Interviewer: The target is a GNAT family N-acetyltransferase from Xanthomonadaceae: MKITTTSQVMIEDLAYLARRMRPDEIEQDLAMTGMSEYDPDQAILKMASVYGPKFLILADNTPVVAGGFWQVRPGVWEGWQLGTMDGWDKAWWHITRVTRRLNDRMLAEPGVHRLQLYGLAGREKTFEWYERSLGYTREATLRRYCANGADAILFSRVKEAG

The starting binder is a nanobody, numbered sequentially like the target: EVQLVESGGGLVQPGGSLRLSCAASGFTVSNYDMAWFRQAPGKEREFVAESKRNGFTLYGASVVGRFTMSRDDSKNTVYLQMNSLRAEDTAVYYCAAIEEIEDFTIRLYWGQGTLVTVSS

Folding the sequences together gives this model.
Amino acid sequence: MKITTTSQVMIEDLAYLARRMRPDEIEQDLAMTGMSEYDPDQAILKMASVYGPKFLILADNTPVVAGGFWQVRPGVWEGWQLGTMDGWDKAWWHITRVTRRLNDRMLAEPGVHRLQLYGLAGREKTFEWYERSLGYTREATLRRYCANGADAILFSRVKEAG
Amino acid sequence: EVQLVESGGGLVQPGGSLRLSCAASGFTVSNYDMAWFRQAPGKEREFVAESKRNGFTLYGASVVGRFTMSRDDSKNTVYLQMNSLRAEDTAVYYCAAIEEIEDFTIRLYWGQGTLVTVSS
């Protein structure tokens, strides 16, 4: 299996991933949108409109994960990611290495003081990955945050003033 | 010439321990991120552990809490201490040096591997 990484993320890559998205990411999407059924076209459009640093990981020239950051406000960035179950099973190390390095670079940028991300409450394996592998700290429970009324958990990495 | 030579593999009972060594030549270990992978028969190579130059160590979910990766820069060597071994840990273990080329692209330099058999 050959793993490659690129900063060029095309809409066709996003379409491939959105149509094959991991079940737990679909569950989060439904919670956040409030829809009764997952609509990959809406997910594609949302991700295609994101402005900020991006990455794509391919296994044997097939997209397995895309991710990046978008700017909430000057100095504050929020992470996003989508991927396939098979891709995570085959490429966990590459995904983790790229994602951790992107987070480290982003926080090191002058003028950046906060990175954040959240997940639907109950996604404990993902939360362990955020904390143990990406270096995030659990900051808060966002009560009734999702469109369907479910809670989300907020994680952050904050640069110390220096 | 870049070379990585693993040693320390062997037969061990479940619950036992082994320490793997990876001696490097042709480059300086302290300048590179180093990793351990393993490959069981009929399976793809699986990530085990990575030690970054800056001291951060990353472990695969199946080994976290049981395995510890370390470095000895004076001997140009990395180690994998494997404790609480299980049958599913049976594999050929490979040492790797990680070279970054550009934009998250990497090149891996592999050793020849050392066999670990956990027999119950």
């Amino acid at each position: 299996m050959k793993i490659t990484t690129t900063s060029q993320v095309m809409i066709e890559d996003l379409a491939y991933l959105a149509r094959r998205m991991r079940p737990d990411e679909i569950e989060q999407d439904l919670a956040m949108t409030g829809m009764s059924e997952y609509d990959p076209d809406q997910a594609i459009l949302k991700m295609a409109s994101v402005y900020g640093p991006k990455f794509l990981i391919l296994a044997d020239n097939t997209p397995v994960v895309a991710g990046g950051f978008w700017q909430v406000r000057p100095g504050v960035w929020e992470g996003w990611q989508l991927g396939t179950m098979d891709g995570w099973d085959k490429a966990w190390w590459h995904i983790t290495r790229v994602t951790r390095r992107l987070n480290d670079r982003m926080l090191a940028e002058p003028g950046v003081h906060r990175l954040q991300l959240y997940g639907l409450a109950g996604r404990e394996k993902t939360f362990e990955w955020y904390e143990r592998s990406l270096g995030y700290t659990r900051e808060a429970t966002l009560r009734r945050y999702c469109a369907n009324g479910a809670d989300a958990i907020l994680f952050s990495r904050v640069k110390e003033a220096g | 010439e870049v070379q990585l030579v693993e040693s320390g593999g062997g037969l061990v009972q479940p619950g036992g321990s082994l320490r793997l060594s990876c001696a490097a030549s042709g480059f300086t270990v302290s300048n590179y991120d180093m990793a351990w992978f393993r490959q069981a028969p009929g399976k793809e190579r699986e990530f085990v552990a990575e030690s970054k130059r800056n001291g951060f160590t990353l472990y695969g979910a199946s080994v976290v809490g049981r395995f510890t990766m370390s470095r000895d820069d004076s001997k140009n060597t990395v180690y994998l201490q494997m404790n609480s071994l299980r049958a599913e840990d049976t594999a050929v273990y490979y040492c790797a040096a990680i070279e970054e080329i550009e934009d998250f692209t990497i090149r891996l330099y592999w050793g020849q591997g050392t066999l670990v058999t956990v027999s119950s």

All structures and binding outcomes here are computed predictions, not measurements.

Is N31G+K52W+E100Y harmful or helpful to the complex?

Designer: Very helpful, by prediction, and this candidate becomes the parent. In CDR2, K52 sits near the target's like-charged R97, whereas tryptophan lies against target R97, R100 and R101, plausibly replacing repulsion with packing. In CDR3, E100Y trades salt bridges to target R97 and R101 for hydrogen bonds. Position 31 in CDR1 makes no lasting contact either way.

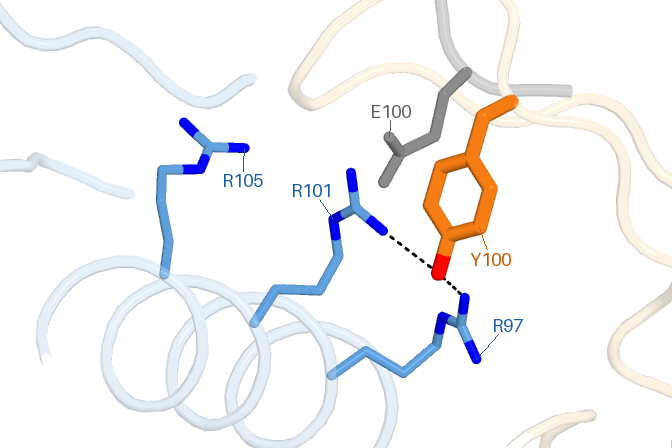
E100Y beside target R97, R101 and R105, with the old side chain gray, the new one orange and target residues blue. The close-ups each come from a single predicted structure, whose polar contacts are dashed; some don't hold up in repeat predictions, and the text doesn't count them.

Interviewer: How does W52F+F56L+I106Y affect affinity?

Designer: Predicted affinity drops sharply. In the parent, W52 covers the target's arginines, F56 meets target R100 and S133, and I106 touches target W93. The candidate cannot be placed reliably, so its new contacts are unknown.

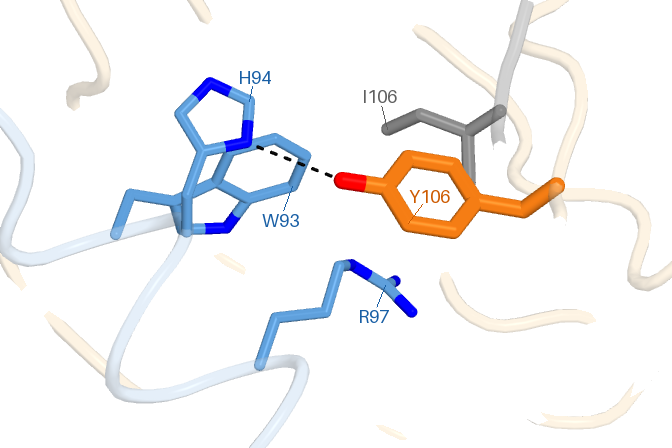
I106Y with target W93, H94 and R97.

Interviewer: Would the nanobody bind better or worse after L58E+D103N+F104G?

Designer: Far worse, the prediction says, with no dependable binding geometry. L58E puts charge where leucine meets target W92 and T96, D103N removes the charge paired with target R105, and F104G deletes the ring against target T5 and L102.

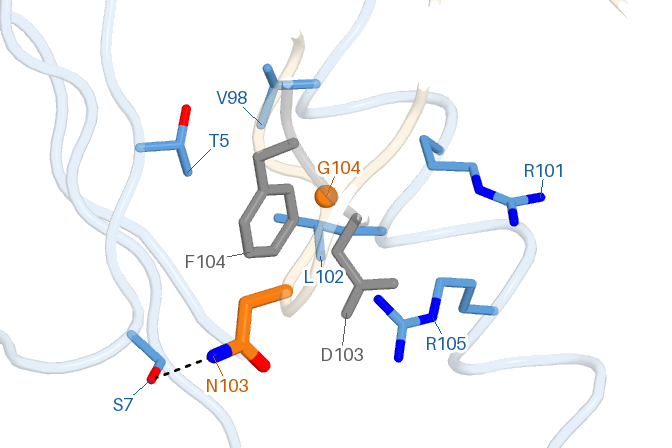
F104G and D103N with target T5, L102 and R105.

Interviewer: Your verdict on L58R+I98R: help, hindrance or neither?

Designer: A major predicted hindrance, leaving no convincing complex. I98 normally rests against target W93 and R97. Both mutations replace hydrophobic contacts with positive charge, probably unwelcome on this arginine-rich helical surface.

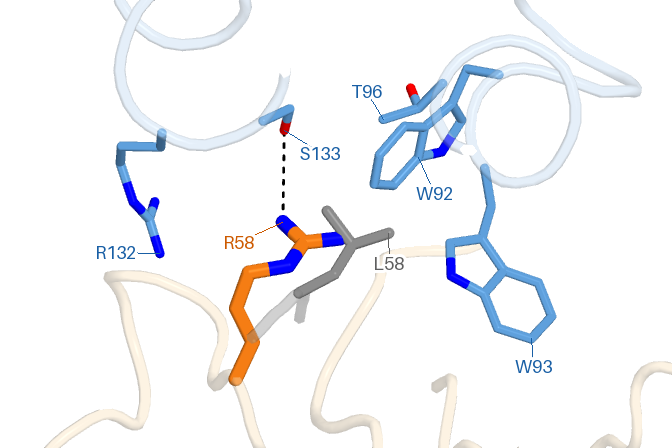
L58R with target W92, T96 and R132.

Interviewer: Does E50W+L58I+Y100I weaken the interaction?

Designer: Yes, greatly, as modelled, and the binder's placement becomes uncertain. The parent's E50 hydrogen-bonds to target W93 and pairs with target R97. Tryptophan lacks that charge, and isoleucine cannot supply Y100's side-chain hydrogen bonding.

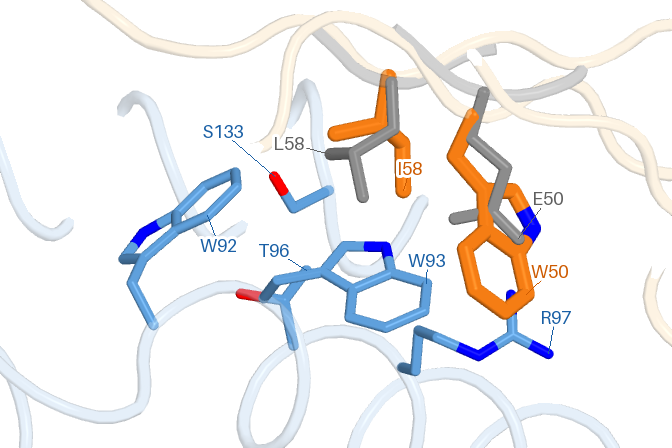
E50W and L58I, overlaid on the parent's pose, with target W92, W93 and R97.

Interviewer: Is D103N+F104A helpful or harmful?

Designer: Very harmful, in the prediction. N103 gives up the salt bridge to target R105 and only grazes target T5, while A104 loses the ring's contacts with target T5 and L102. This CDR3 pair evidently matters even with L58 intact.

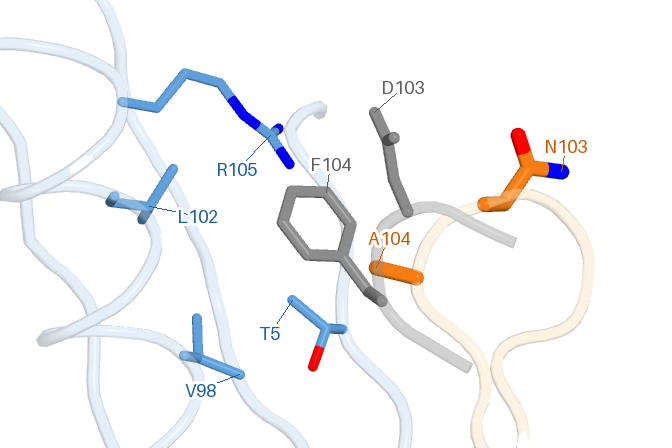
F104A and D103N with target T5, L102 and R105.

Interviewer: Evaluate the effect of F56I+L58F+Y59H on affinity.

Designer: Computed affinity falls steeply, and no trustworthy arrangement emerges. Y59 only brushes target W92, so I suspect the reshaping of F56 and L58, which make fuller contacts, though nothing separates the three.

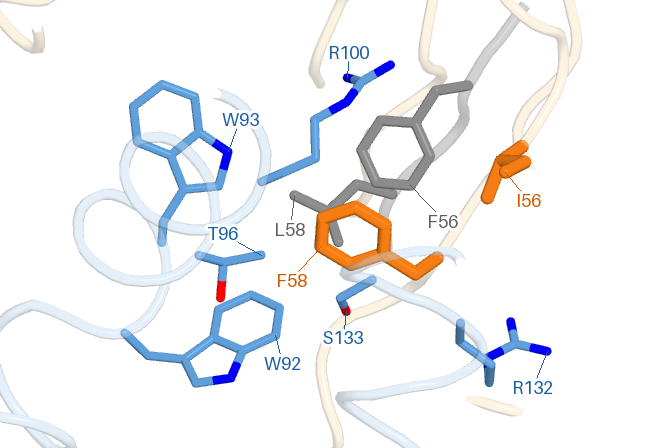
L58F and F56I with target W92, T96, R100 and S133.

Interviewer: Is binding better or worse with W52M+Y100N+F104R?

Designer: Worse, as predicted. M52 keeps tryptophan's partners, but N100 holds only target R97. R104 leaves target L102 and sits near target R105, whose salt bridge with binder D103 disappears. Repulsion may help outweigh new links from binder D33 and N54 to target R101 and D104, respectively.

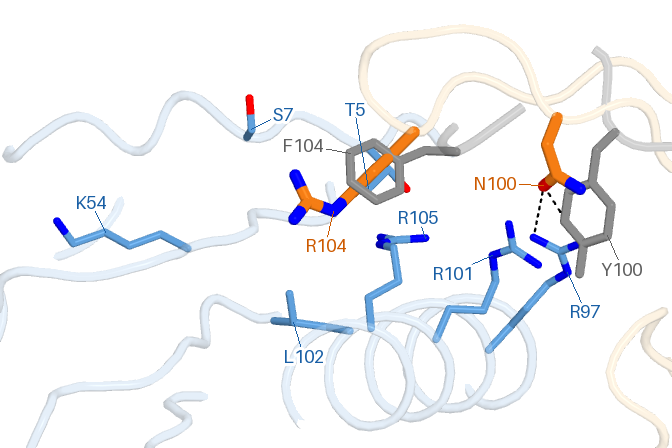
F104R and Y100N with target T5, R97, R101 and R105.

Interviewer: Is D33N+F56M+Y100W a help or a hindrance?

Designer: A severe hindrance computationally, with no settled pose. D33N neutralizes CDR1's partner for target R97, while the other mutations alter rings that meet target R100 and R101. Any could contribute.

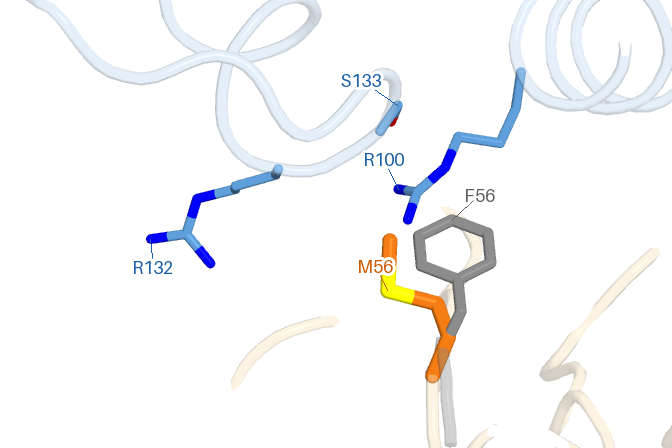
F56M, overlaid on the parent's pose, with target R100, R132 and S133.

Interviewer: Does D33Y+F56A+Y59R loosen the complex?

Designer: Yes, it is expected to be much weaker. The new contacts are unclear, but D33's charge is again gone, and alanine offers little to replace F56 against target R100.

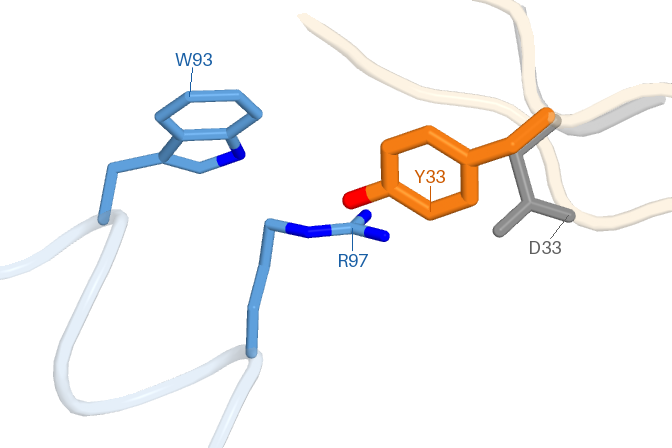
D33Y, overlaid on the parent's pose, with target W93 and R97.

Interviewer: Does L58G+F104Y harm or help?

Designer: It harms predicted binding badly, leaving the pose unresolved. Glycine removes the side chain against target W92 and T96 and may loosen CDR2. Tyrosine adds only a hydroxyl at 104, though it could share the blame.

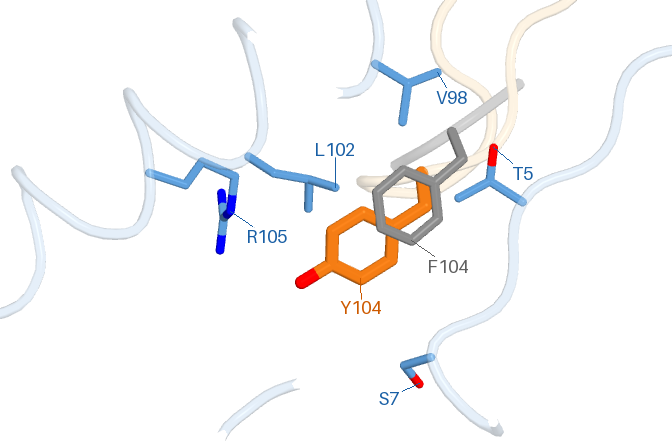
F104Y with target T5, V98, L102 and R105.

Interviewer: What does M34V+Y100E do to affinity?

Designer: Predicted affinity increases, making this the new parent. Restoring glutamate exchanges hydrogen bonds for salt bridges with target R97 and R101. Position 34 has no steady target contact before or after, but could act indirectly. Target R105 gains packing from binder F104 and loses its bridge to binder D103, while binder R53 approaches the like-charged target R101. The result suggests that E100Y was not what drove the earlier gain.

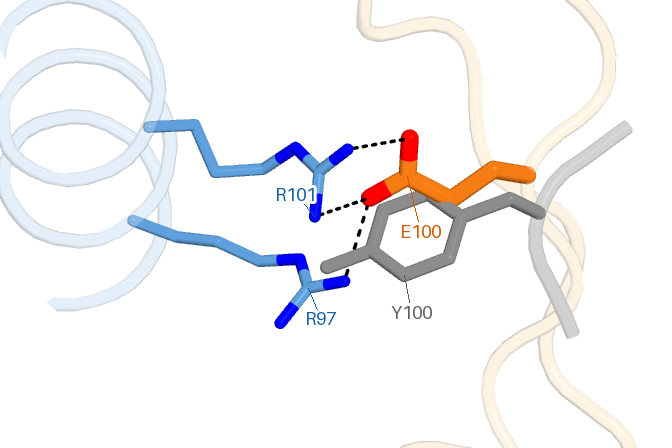
Y100E with target R97 and R101.

Interviewer: Would E50W+L58N bind better or worse?

Designer: Much worse, by prediction, without a credible pose. It removes the acid serving target W93 and R97, and puts a polar amide where leucine meets target W92, T96 and S133.

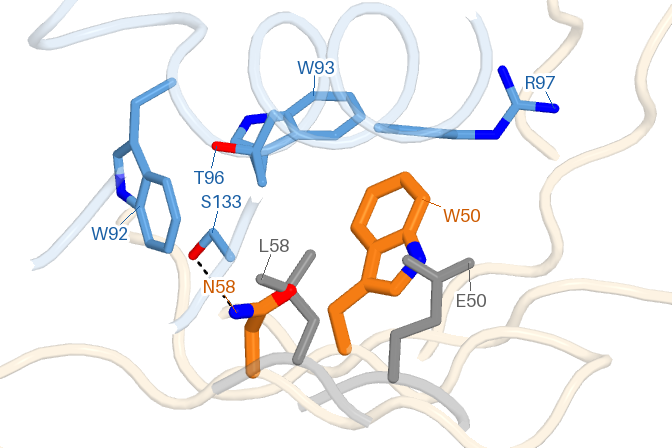
L58N and E50W with target W92, W93, T96 and R97.

Interviewer: What is your verdict on W52F+F56T+F104Y?

Designer: A hindrance, as modelled. The smaller F52 no longer reaches target R101, and T56 replaces ring packing with a hydrogen bond to target R100. Y104 keeps phenylalanine's partners, and binder D103 gains contacts with target T6 and S7, so reduced CDR2 packing seems the likelier cause.

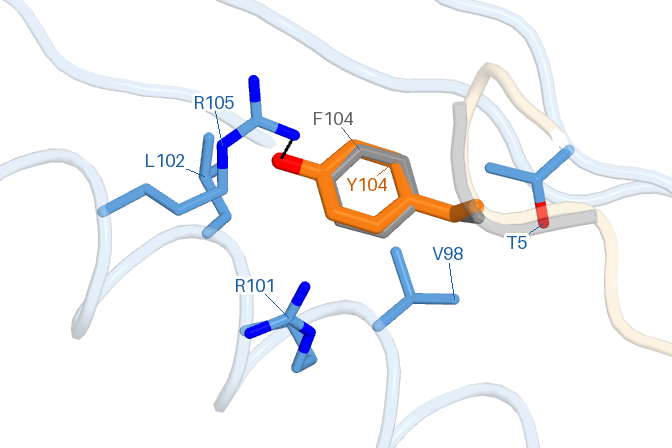
F104Y with target T5, V98, R101, L102 and R105.

Interviewer: Does E50F+L58W+Y59V weaken the interaction?

Designer: Yes, the predicted loss is large, and no reliable complex appears. Phenylalanine cannot reproduce E50's polar bonds, and bulky rings at 50 and 58 may crowd target W92 and W93.

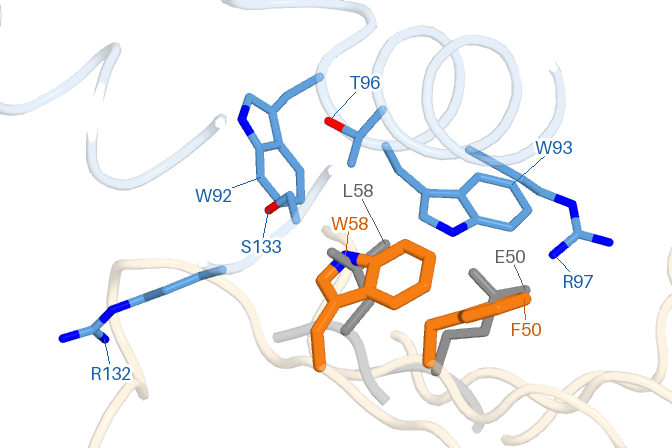
L58W and E50F, overlaid on the parent's pose, with target W92, W93 and R97.

Interviewer: Is F56W+Y59E+I98L harmful or helpful?

Designer: Harmful, according to the prediction. W56 still meets target R100 and S133, E59 skims target W92, and L98 stays against target W93 and R97. Binder E100 loses its packing against target R101, but otherwise the contacts explain little.

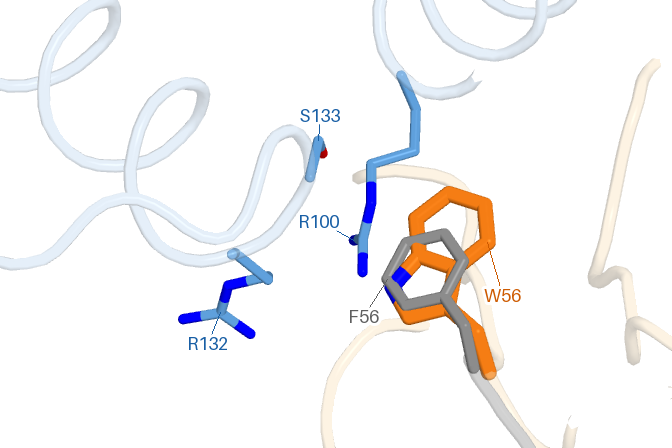
F56W with target R100, R132 and S133.

Interviewer: Assess the effect of Y59I+I98F on affinity.

Designer: Computed affinity decreases greatly. Position 59 remains marginal, and F98 touches target W93 and R97 as isoleucine does. The ring may fit less well, but the contacts don't account for the drop.

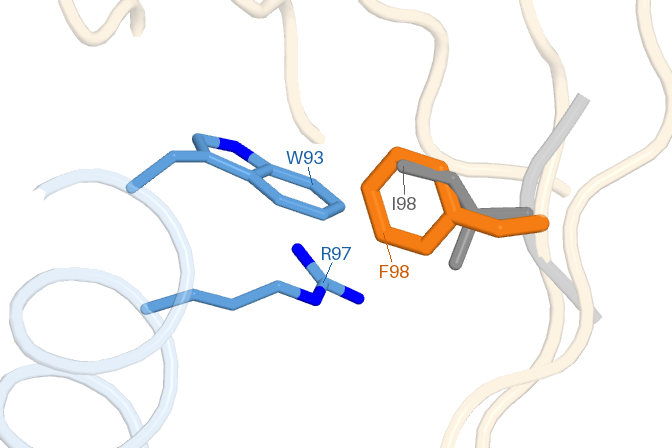
I98F with target W93 and R97.

Interviewer: Better or worse after E50L+L58R+F104Y?

Designer: Far worse in the prediction, with the placement in doubt. Leucine cannot form E50's salt bridge to target R97, and arginine brings charge to L58's hydrophobic contact. Both look more disruptive than the added hydroxyl at 104.

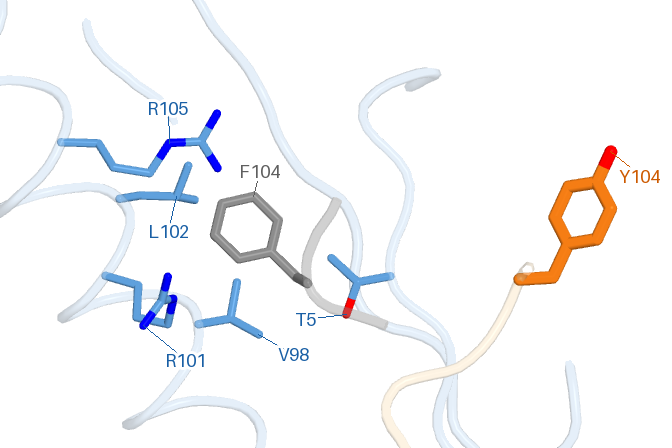
F104Y, overlaid on the parent's pose, with target V98, L102 and R105.

Interviewer: Which design comes out best overall?

Designer: The one carrying N31G+M34V+K52W, with E100 restored. It is predicted to bind far better than the start, through a confidently modelled interface: EVQLVESGGGLVQPGGSLRLSCAASGFTVSGYDVAWFRQAPGKEREFVAESWRNGFTLYGASVVGRFTMSRDDSKNTVYLQMNSLRAEDTAVYYCAAIEEIEDFTIRLYWGQGTLVTVSS

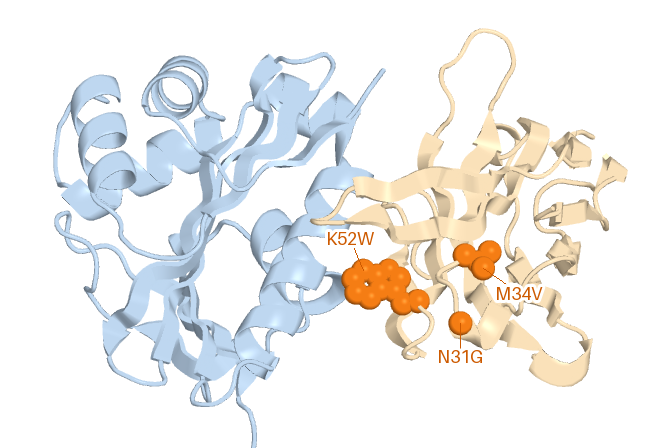
The final complex, with the target pale blue, the binder pale orange and side chains that differ from the start as orange spheres.

Interviewer: So what does this target want from a binder?

Designer: The predictions favor acids and aromatic rings around its helical arginines. Binder D33, E50 and E100 pair with target R97, and E100 also with target R101. A broad tryptophan at binder position 52 spans target R97, R100 and R101, with binder F56 alongside.

They also favor closely fitted hydrophobic side chains. Binder L58 and framework F47 meet target W92, binder F37, F47, I98 and I106 surround target W93, and binder F104 covers the patch around target V98 and L102.

Because the mutations come in groups, individual preferences remain inferences. Still, the predictions argue against adding positive charge at the interface, removing the acids at 33 and 50, shrinking the rings at 52, 56 and 104, or reshaping L58 and I98.